Target, the cell division protein ZapA from Alphaproteobacteria: MAQVEIKINGRDYRIACEDGQETHLSNLATYLDEKVNELVEEVGQIGDTSLMVMAGLLITDELSDSREELKEARDDAARESQSAVDDTEERVATQIDAVSERVERLSAMLADG

Starting binder, a nanobody (VHH) of 118 residues: EVQLQASGGGLVQPGGSLRLSCAASGITSDFILWSWYRQAPGKQREVVATILGEDLTDYQDSVEGRFTISRDMAKNTVYLQMNSLKPEDTAVYFCNAFIFLRSPKSYWGQGTQVTVSS

The predicted pose of the binder on its target:
């Protein structure tokens, strides 16, 4: 079990984590701290509770947008996959028809002679 | 168009009270930090009190316990009740609406003068 020290708006926190997770947690803290610093630049040092609520809403809003974009991309990919299957089925049907016509012609030729 | 109108300033003796009002129009976002700022002669503008939502408030240390920020959600109005006023509270007071989601933007009201003198 490891610990990492993170800093948000100048305040230190010691967080327990699994070995190997220290860099990940530090990166998350840096991202959160950047959002808080942006808010402080706009409105000043207005209190940690208000800043954390606002930063949380900003990050959750970004997450909501990213989830919608992902859903749209997955829906688009599913439609393209279905279109490719449909095209393949049409090509196979066309080839079957062409083979059937050749077999019919050959049958007619053999019956004549 | 977003517009903020602050009122309620005036001249008052030390120990007195004033209530500032800030009426807002043209705001269509639910995610707004409302603030009162003040600027004394020769000093930088500083935040005095903020409110997020209905009751998440913060105060500058020098006014905590004396000033109260509040909102009337139905009238889209923010108030600053200032009690136990001191000469050092003399300043021009400004209200601010900070819309912080999507395209963050700050809107300022015109100042209202508060003077505390014997």
């Amino acid at each position: 079990m490891a610990q990492v020290e993170i800093k948000i708006n100048g305040r230190d926190y010691r967080i327990a984590c699994e070995d190997g997770q220290e860099t990940h947690l530090s990166n998350l803290a840096t991202y959160l701290d950047e959002k808080v610093n942006e808010l402080v630049e706009e409105v000043g040092q207005i209190g940690d509770t208000s800043l954390m609520v606002m930063a949380g809403l900003l990050i959750t809003d970004e997450l909501s947008d990213s989830r919608e974009e992902l859903k749209e991309a997955r829906d688009d990919a599913a439609r393209e996959s279905q279109s490719a299957v449909d095209d393949t089925e049409e090509r196979v049907a066309t080839q079957i028809d062409a083979v059937s016509e050749r077999v019919e012609r050959l049958s007619a030729m053999l019956a004549d002679g | 168009e977003v517009q903020l109108q602050a009122s309620g300033g005036g001249l008052v003796q030390p120990g007195g009270s004033l209530r500032l009002s800030c009426a807002a129009s043209g705001i269509t976002s639910d995610f707004i930090l409302w603030s009162w700022y003040r600027q004394a002669p020769g000093k930088q503008r500083e935040v005095v009190a903020t409110i997020l939502g209905e009751d998440l408030t913060d105060y500058q240390d020098s006014v905590e316990g004396r000033f109260t920020i509040s909102r009337d959600m139905a009238k889209n109005t923010v108030y600053l009740q200032m009690n136990s006023l001191k000469p050092e509270d003399t300043a021009v007071y400004f209200c601010n609406a900070f819309i912080f989601l999507r395209s963050p933007k700050s809107y300022w009201g015109q100042g209202t003068q508060v003077t505390v003198s014997s």

The site was a largely helical stretch of ZapA from Glu38 to Asp65, interrupted by a loop containing Gln45, Ile46 and Gly47. It presented nonpolar side chains (Leu39, Val43, Ile46, Val53, Met54, Leu57 and Leu58), flanked in sequence by Glu38 and Glu42 on one side and Asp61 and Asp65 on the other. The starting nanobody, numbered here sequentially and not by an antibody scheme, engaged it through all three complementarity-determining regions (CDRs) and part of the framework. All structures and effects on binding described here were computed, and none was measured.

Where Phe31Asp was made in CDR1, the binder's predicted affinity was preserved. Phe31 had only grazed the target's Leu57, and the aspartate formed no persistent contact, which suggested that little depended on this peripheral side chain. The substitution was not retained.

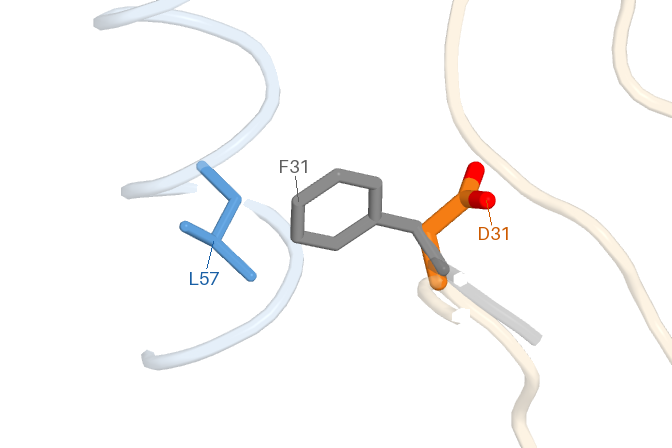
Phe31Asp near target Leu57, with the old side chain in gray, the new one in orange and the target's residues in blue. In every panel, a dashed line is a polar contact in that particular model; the text goes by what most predictions agree on, which may be fewer bonds.

The Asp58Asn and Arg102Lys variant's affinity probably rose above that of the starting design, and it became the best design so far. In CDR2, Asp58 had rested against the target's Ile46 and hydrogen-bonded to Ser50; asparagine stayed against Ile46 but bonded to its backbone instead. In CDR3, lysine preserved the arginine's salt bridges to the target's Asp61 and Asp65 and also lay against Asp61. Binder Leu56 gained contact with target Ser50. Either substitution could have supplied the benefit.

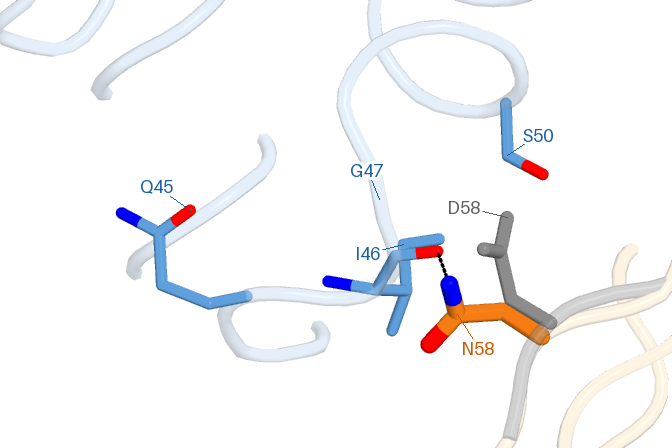
Asp58Asn with target Gln45, Ile46, Gly47 and Ser50.

With Asn58Phe in place, the binder was predicted to outperform the best design so far, and the substitution was carried forward. The hydrogen bond to the backbone of target Ile46 disappeared, while the ring lay across both Ile46 and Gly47. Glycine leaves the backbone accessible to a flat side chain, and covering this part of the loop was apparently worth more than the polar bond.

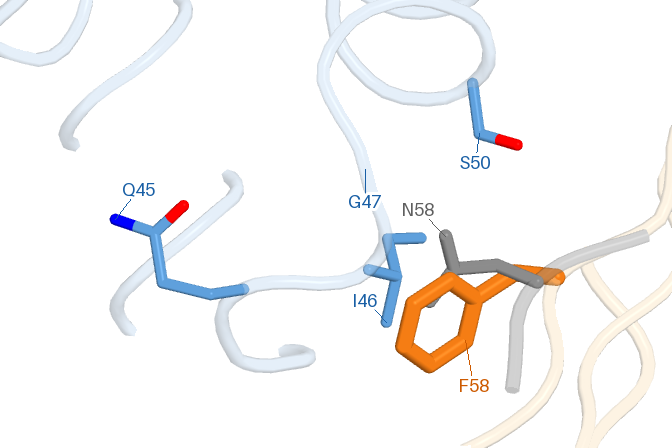
Asn58Phe beside the target's Gln45, Ile46, Gly47 and Ser50.

All told, the Phe58Asp and Ser106Asn variant was expected to bind more weakly, and it was set aside. Aspartate recovered its original hydrogen bond to target Ser50 but relinquished Gly47, and binder Leu101 lost contact with target Asp61. In CDR3, Asn106 bonded to the target's Glu42, where serine had made no lasting contact. Given the preceding result, removal of the ring was the likelier cause of the decline.

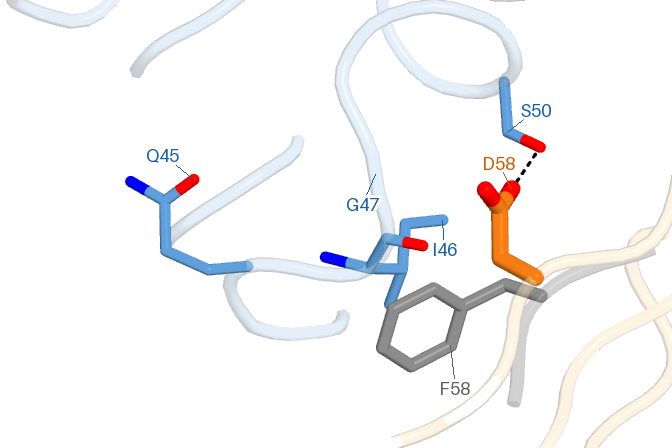
Phe58Asp with target residues Gln45, Ile46, Gly47 and Ser50.

Where Leu33Pro and Lys102Gln were combined, predicted affinity fell steeply, and the complex could not be modelled reliably. Leu33 in CDR1 had touched the target's Val43, Ile46 and Met54, while Lys102 had paired with Asp61 and Asp65. Proline shortens the side chain and constrains the backbone, and neutral glutamine cannot form a salt bridge, so either could have been responsible. Both were discarded.

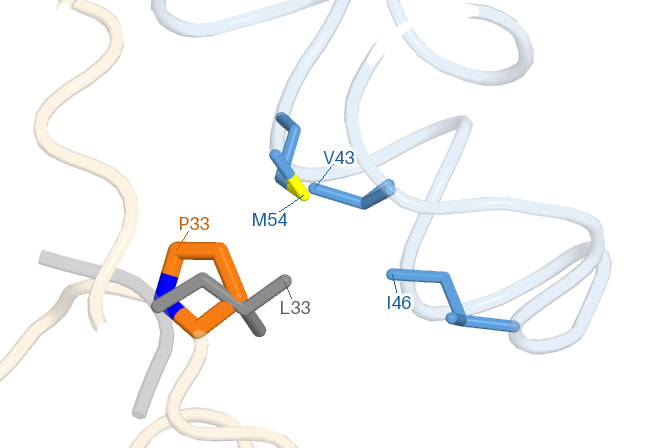
Leu33Pro with the target's Val43, Ile46 and Met54.

The Leu56Glu and Phe100Tyr variant's affinity probably sank below that of the best design so far, which stood. In CDR2, glutamate retained the leucine's contact with target Thr49 but not with Val53. In CDR3, tyrosine retained the phenylalanine's contacts with Met54 and Leu57 but not with Leu58. Binder Leu52 gained target Ser50 and Met54, while binder Phe98 lost Met54. Both substitutions brought polar groups to a mostly nonpolar surface, a plausible shared cost.

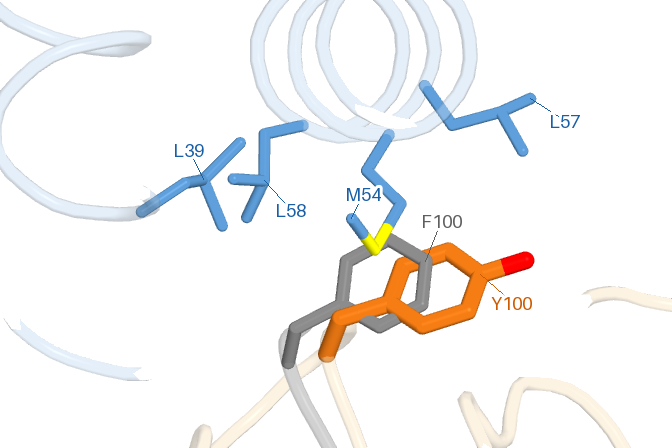
Phe100Tyr among target Leu39, Met54, Leu57 and Leu58.

With Leu52Asp in CDR2, the binder was predicted to fall far short of the best design so far, and the variant was rejected. Leu52 had sat against the target's Val53, whereas no dependable arrangement of the complex emerged with aspartate. Burying a carboxylate beside valine would strip away its water without supplying a partner, which may explain how one substitution did so much harm.

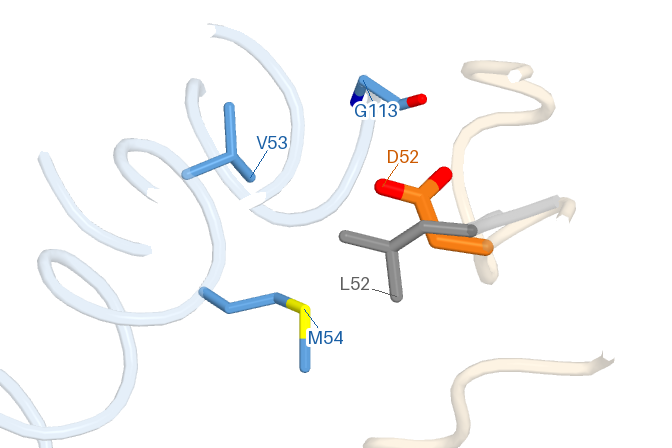
Leu52Asp, laid onto the earlier design's pose, with target Val53 and Met54.

Taken as a whole, the Leu33Phe and Phe98Lys variant was expected to bind much more weakly and was dropped. Its placement on the target was too uncertain for contacts to be assigned. Binder Leu33 and CDR3's Phe98 had shared the target's Val43 and Met54, with Phe98 also reaching Glu42. A larger residue at 33 may have crowded this patch, or a charge at 98 may have been poorly accommodated despite the nearby glutamate.

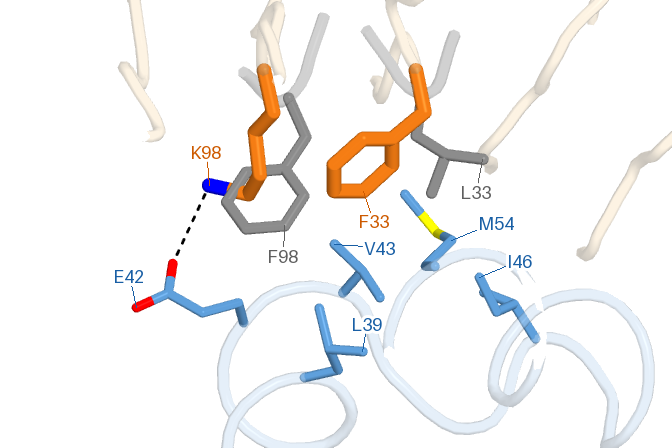
Phe98Lys and Leu33Phe with target Leu39, Glu42, Val43, Ile46 and Met54.

Where Leu56Glu was paired with Phe58Gly, predicted affinity dropped sharply, and neither was kept. No trustworthy model of the complex was obtained. Leu56 had covered the target's Thr49 and Val53, and Phe58 its Ile46 and Gly47, so CDR2 surrendered nonpolar surface on both helix and loop. Leu56Glu had earlier appeared in a less damaging pair, hinting that removal of the ring mattered, although the comparison was indirect.

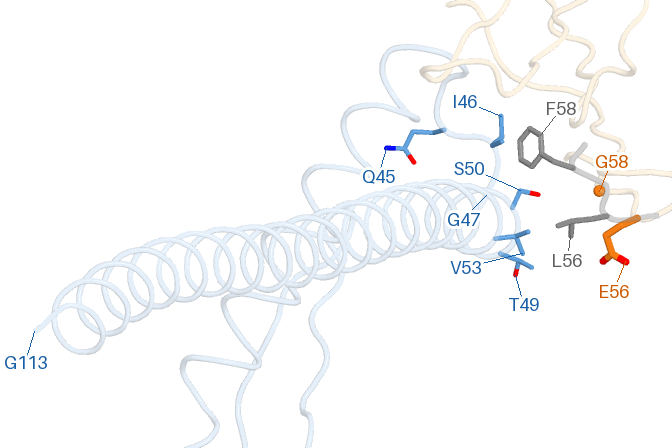
Leu56Glu and Phe58Gly with target Ile46, Gly47, Thr49, Ser50 and Val53.

The Phe98Met variant's affinity probably sank far below that of the best design so far, and phenylalanine was retained. Methionine still touched the target's Val43 and Met54 but no longer Glu42. Elsewhere, binder Leu101 lost target Leu57 and Leu58, and binder Leu56 lost Val53, despite new contacts from the binder's Leu52 and Phe58. Nonpolar character alone was thus insufficient, and the rigid ring may have helped to seat the surrounding loops.

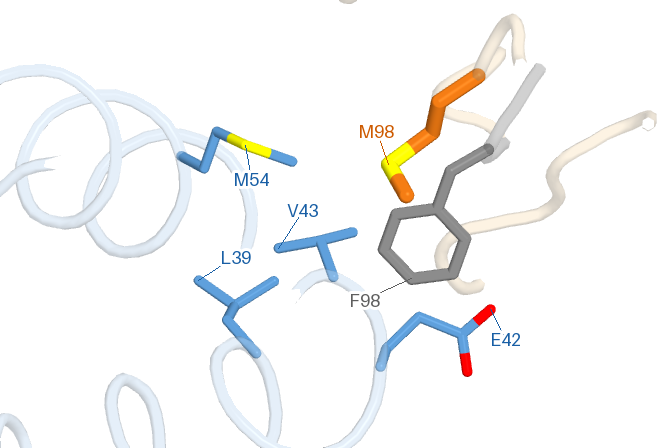
Phe98Met with the target's Leu39, Glu42, Val43 and Met54.

With Phe31His and Leu33Asp in place, the binder was predicted to underperform by a wide margin, and both were abandoned. Phe31 had lain against target Leu57 and Leu33 against Val43, Ile46 and Met54, but the variant could not be positioned with any certainty. Since position 31 had already tolerated aspartate, the charge introduced at 33, facing nonpolar side chains, was the more probable culprit.

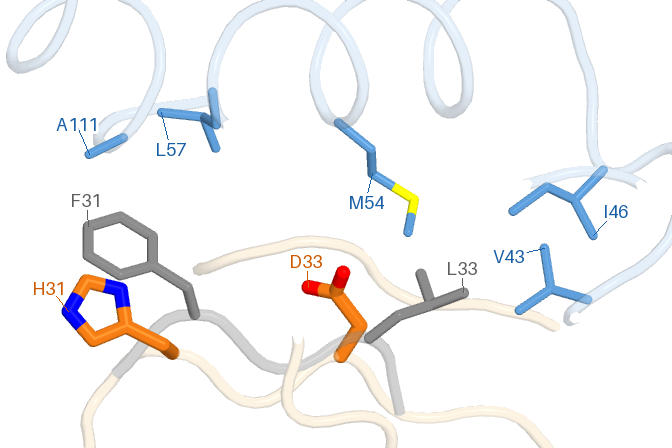
Leu33Asp and Phe31His, laid onto the earlier design's pose, with target Val43, Ile46, Met54 and Leu57.

All told, the Pro104Met and Ser106His variant was expected to bind more strongly, and it became the best design so far. Neither original CDR3 residue had engaged the target consistently. Methionine now reached the target's Leu39, and histidine hydrogen-bonded to both the side chain and the backbone of Glu42. The pair appeared to extend the interface with chemistry suited to each partner, though their separate contributions were not resolved.

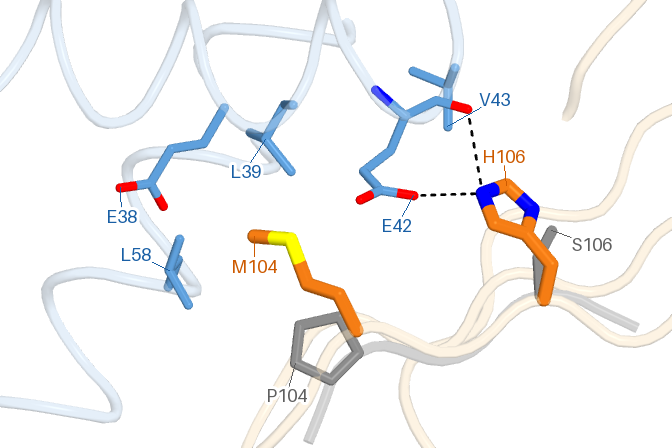
Pro104Met and Ser106His with target Glu38, Leu39, Glu42, Val43 and Leu58.

Where Leu52Trp and Leu56Tyr were introduced, predicted affinity slipped, and both leucines were kept. Tryptophan spread from the target's Val53 onto Ser50, Met54 and Leu57, but tyrosine only brushed Ser50, where leucine had covered Thr49, Ser50 and Val53. Binder Leu33 also lost target Val43 and Ile46, and framework Val47 lost Ile46. The added bulk may have lifted the nanobody away from contacts it already held.

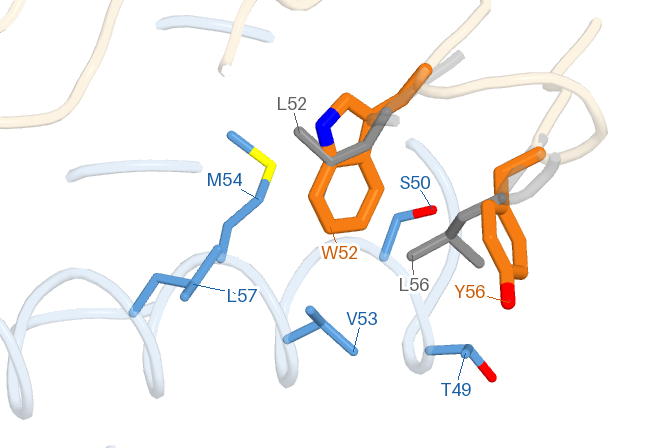
Leu52Trp and Leu56Tyr with target Thr49, Ser50, Val53, Met54 and Leu57.

The Phe31Lys and Phe100Met variant's affinity probably fell below that of the best design so far, so it was not adopted. Lysine gave up the contact with target Leu57, while methionine touched Met54 and Leu57 as phenylalanine had. Binder Leu101 lost Leu57, and binder Met104 moved from target Leu39 to Leu58. Thinner coverage of Leu57 may have contributed, but the loss could not be assigned to one substitution.

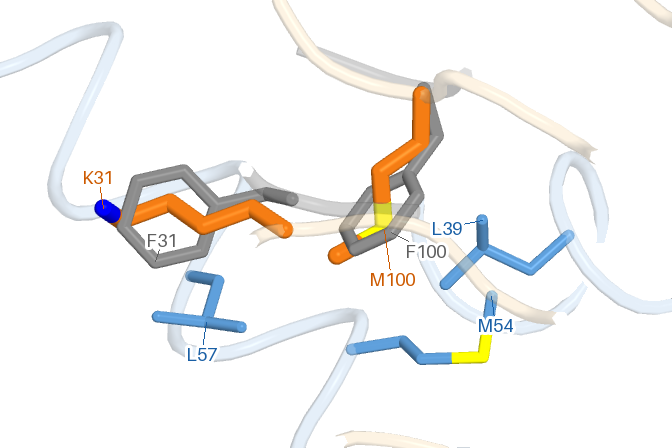
Phe100Met and Phe31Lys with target Leu39, Met54 and Leu57.

With Leu101Tyr in CDR3, the binder was predicted to trail the best design so far, which was retained. Leucine had spanned the target's Leu57, Leu58 and Asp61, whereas tyrosine touched only Asp61. Binder Lys102 lay less closely against Asp61, and binder Met104 lost target Leu39. The longer, more polar ring seemed to fit the target's leucines poorly and to disturb the rest of CDR3.

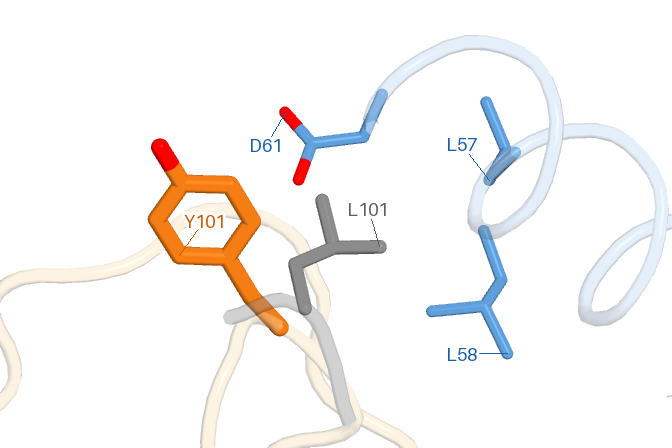
Leu101Tyr with the target's Leu57, Leu58 and Asp61.

Overall, the Phe100Gln variant was expected to bind far more weakly and was rejected. Phenylalanine had covered the target's Met54 and Leu57, but glutamine found no stable partner. Binder Leu52 and Leu101 gained Met54, and framework Tyr37 bonded to the backbone of target Val43, without making up the deficit. Together with the milder losses in variants carrying tyrosine or methionine here, this suggested a need for a large nonpolar side chain.

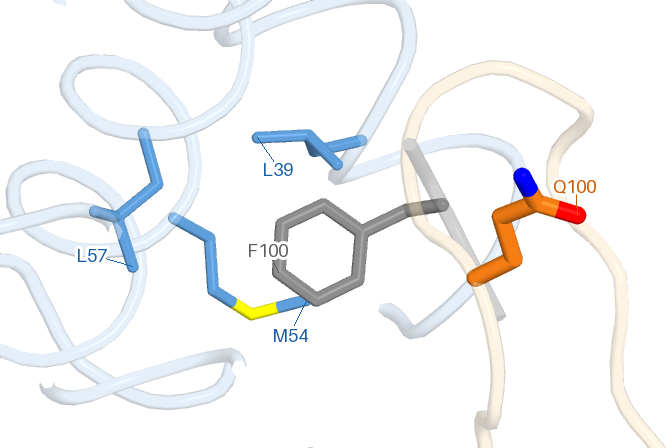
Phe100Gln with target Leu39, Met54 and Leu57.

Where Thr57Tyr and Phe58Ile were made in CDR2, predicted affinity declined severely, and neither was adopted. Threonine had been marginally in touch with target Ser50, and tyrosine made no regular contact. Isoleucine kept the target's Ile46 but not Gly47, and the binder's Leu33, Val47 and Thr50 all lost Ile46. A branched side chain may have been a poor replacement for the flat ring, although the tyrosine could also have displaced CDR2.

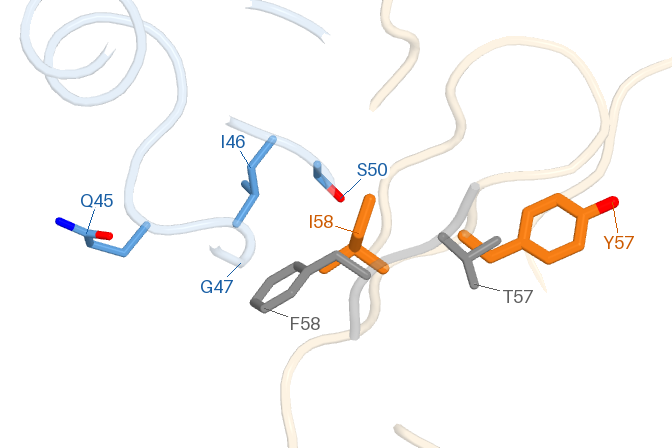
Phe58Ile and Thr57Tyr with target Gln45, Ile46, Gly47 and Ser50.

The best design overall carried Asp58Phe, Arg102Lys, Pro104Met and Ser106His. Its interface was modelled with confidence, and it was predicted to bind far better than the starting nanobody.

Final sequence: EVQLQASGGGLVQPGGSLRLSCAASGITSDFILWSWYRQAPGKQREVVATILGEDLTFYQDSVEGRFTISRDMAKNTVYLQMNSLKPEDTAVYFCNAFIFLKSMKHYWGQGTQVTVSS

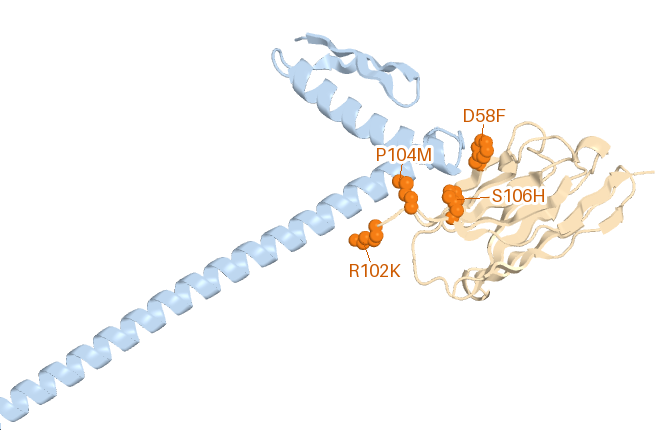
The whole final complex, with the target in pale blue, the binder in pale orange and the side chains that differ from the start as orange spheres.

The predictions favored a binder with a closely fitted nonpolar center. Phenylalanines at binder positions 98 and 100 covered the target's Val43, Met54 and Leu57, and a third at 58 covered Ile46 and Gly47. Leucine was preferred at 52, against Val53, and at 101, against Leu57 and Leu58. The same appeared true at 33 and 56, although these were only changed in pairs. At the margins, the favored design placed a positive charge at 102 for Asp61 and Asp65, a nonpolar side chain at 104 for Leu39, and a hydrogen-bond donor at 106 for Glu42, again on evidence from paired substitutions.

The predictions argued against charged or polar residues in that center, although peripheral position 31 tolerated aspartate. They also disfavored replacing the rings at 58, 98 and 100 with aliphatic or flexible side chains, and enlarging the interface leucines into aromatics. New contacts tended to help when they extended the interface while leaving its nonpolar center in place.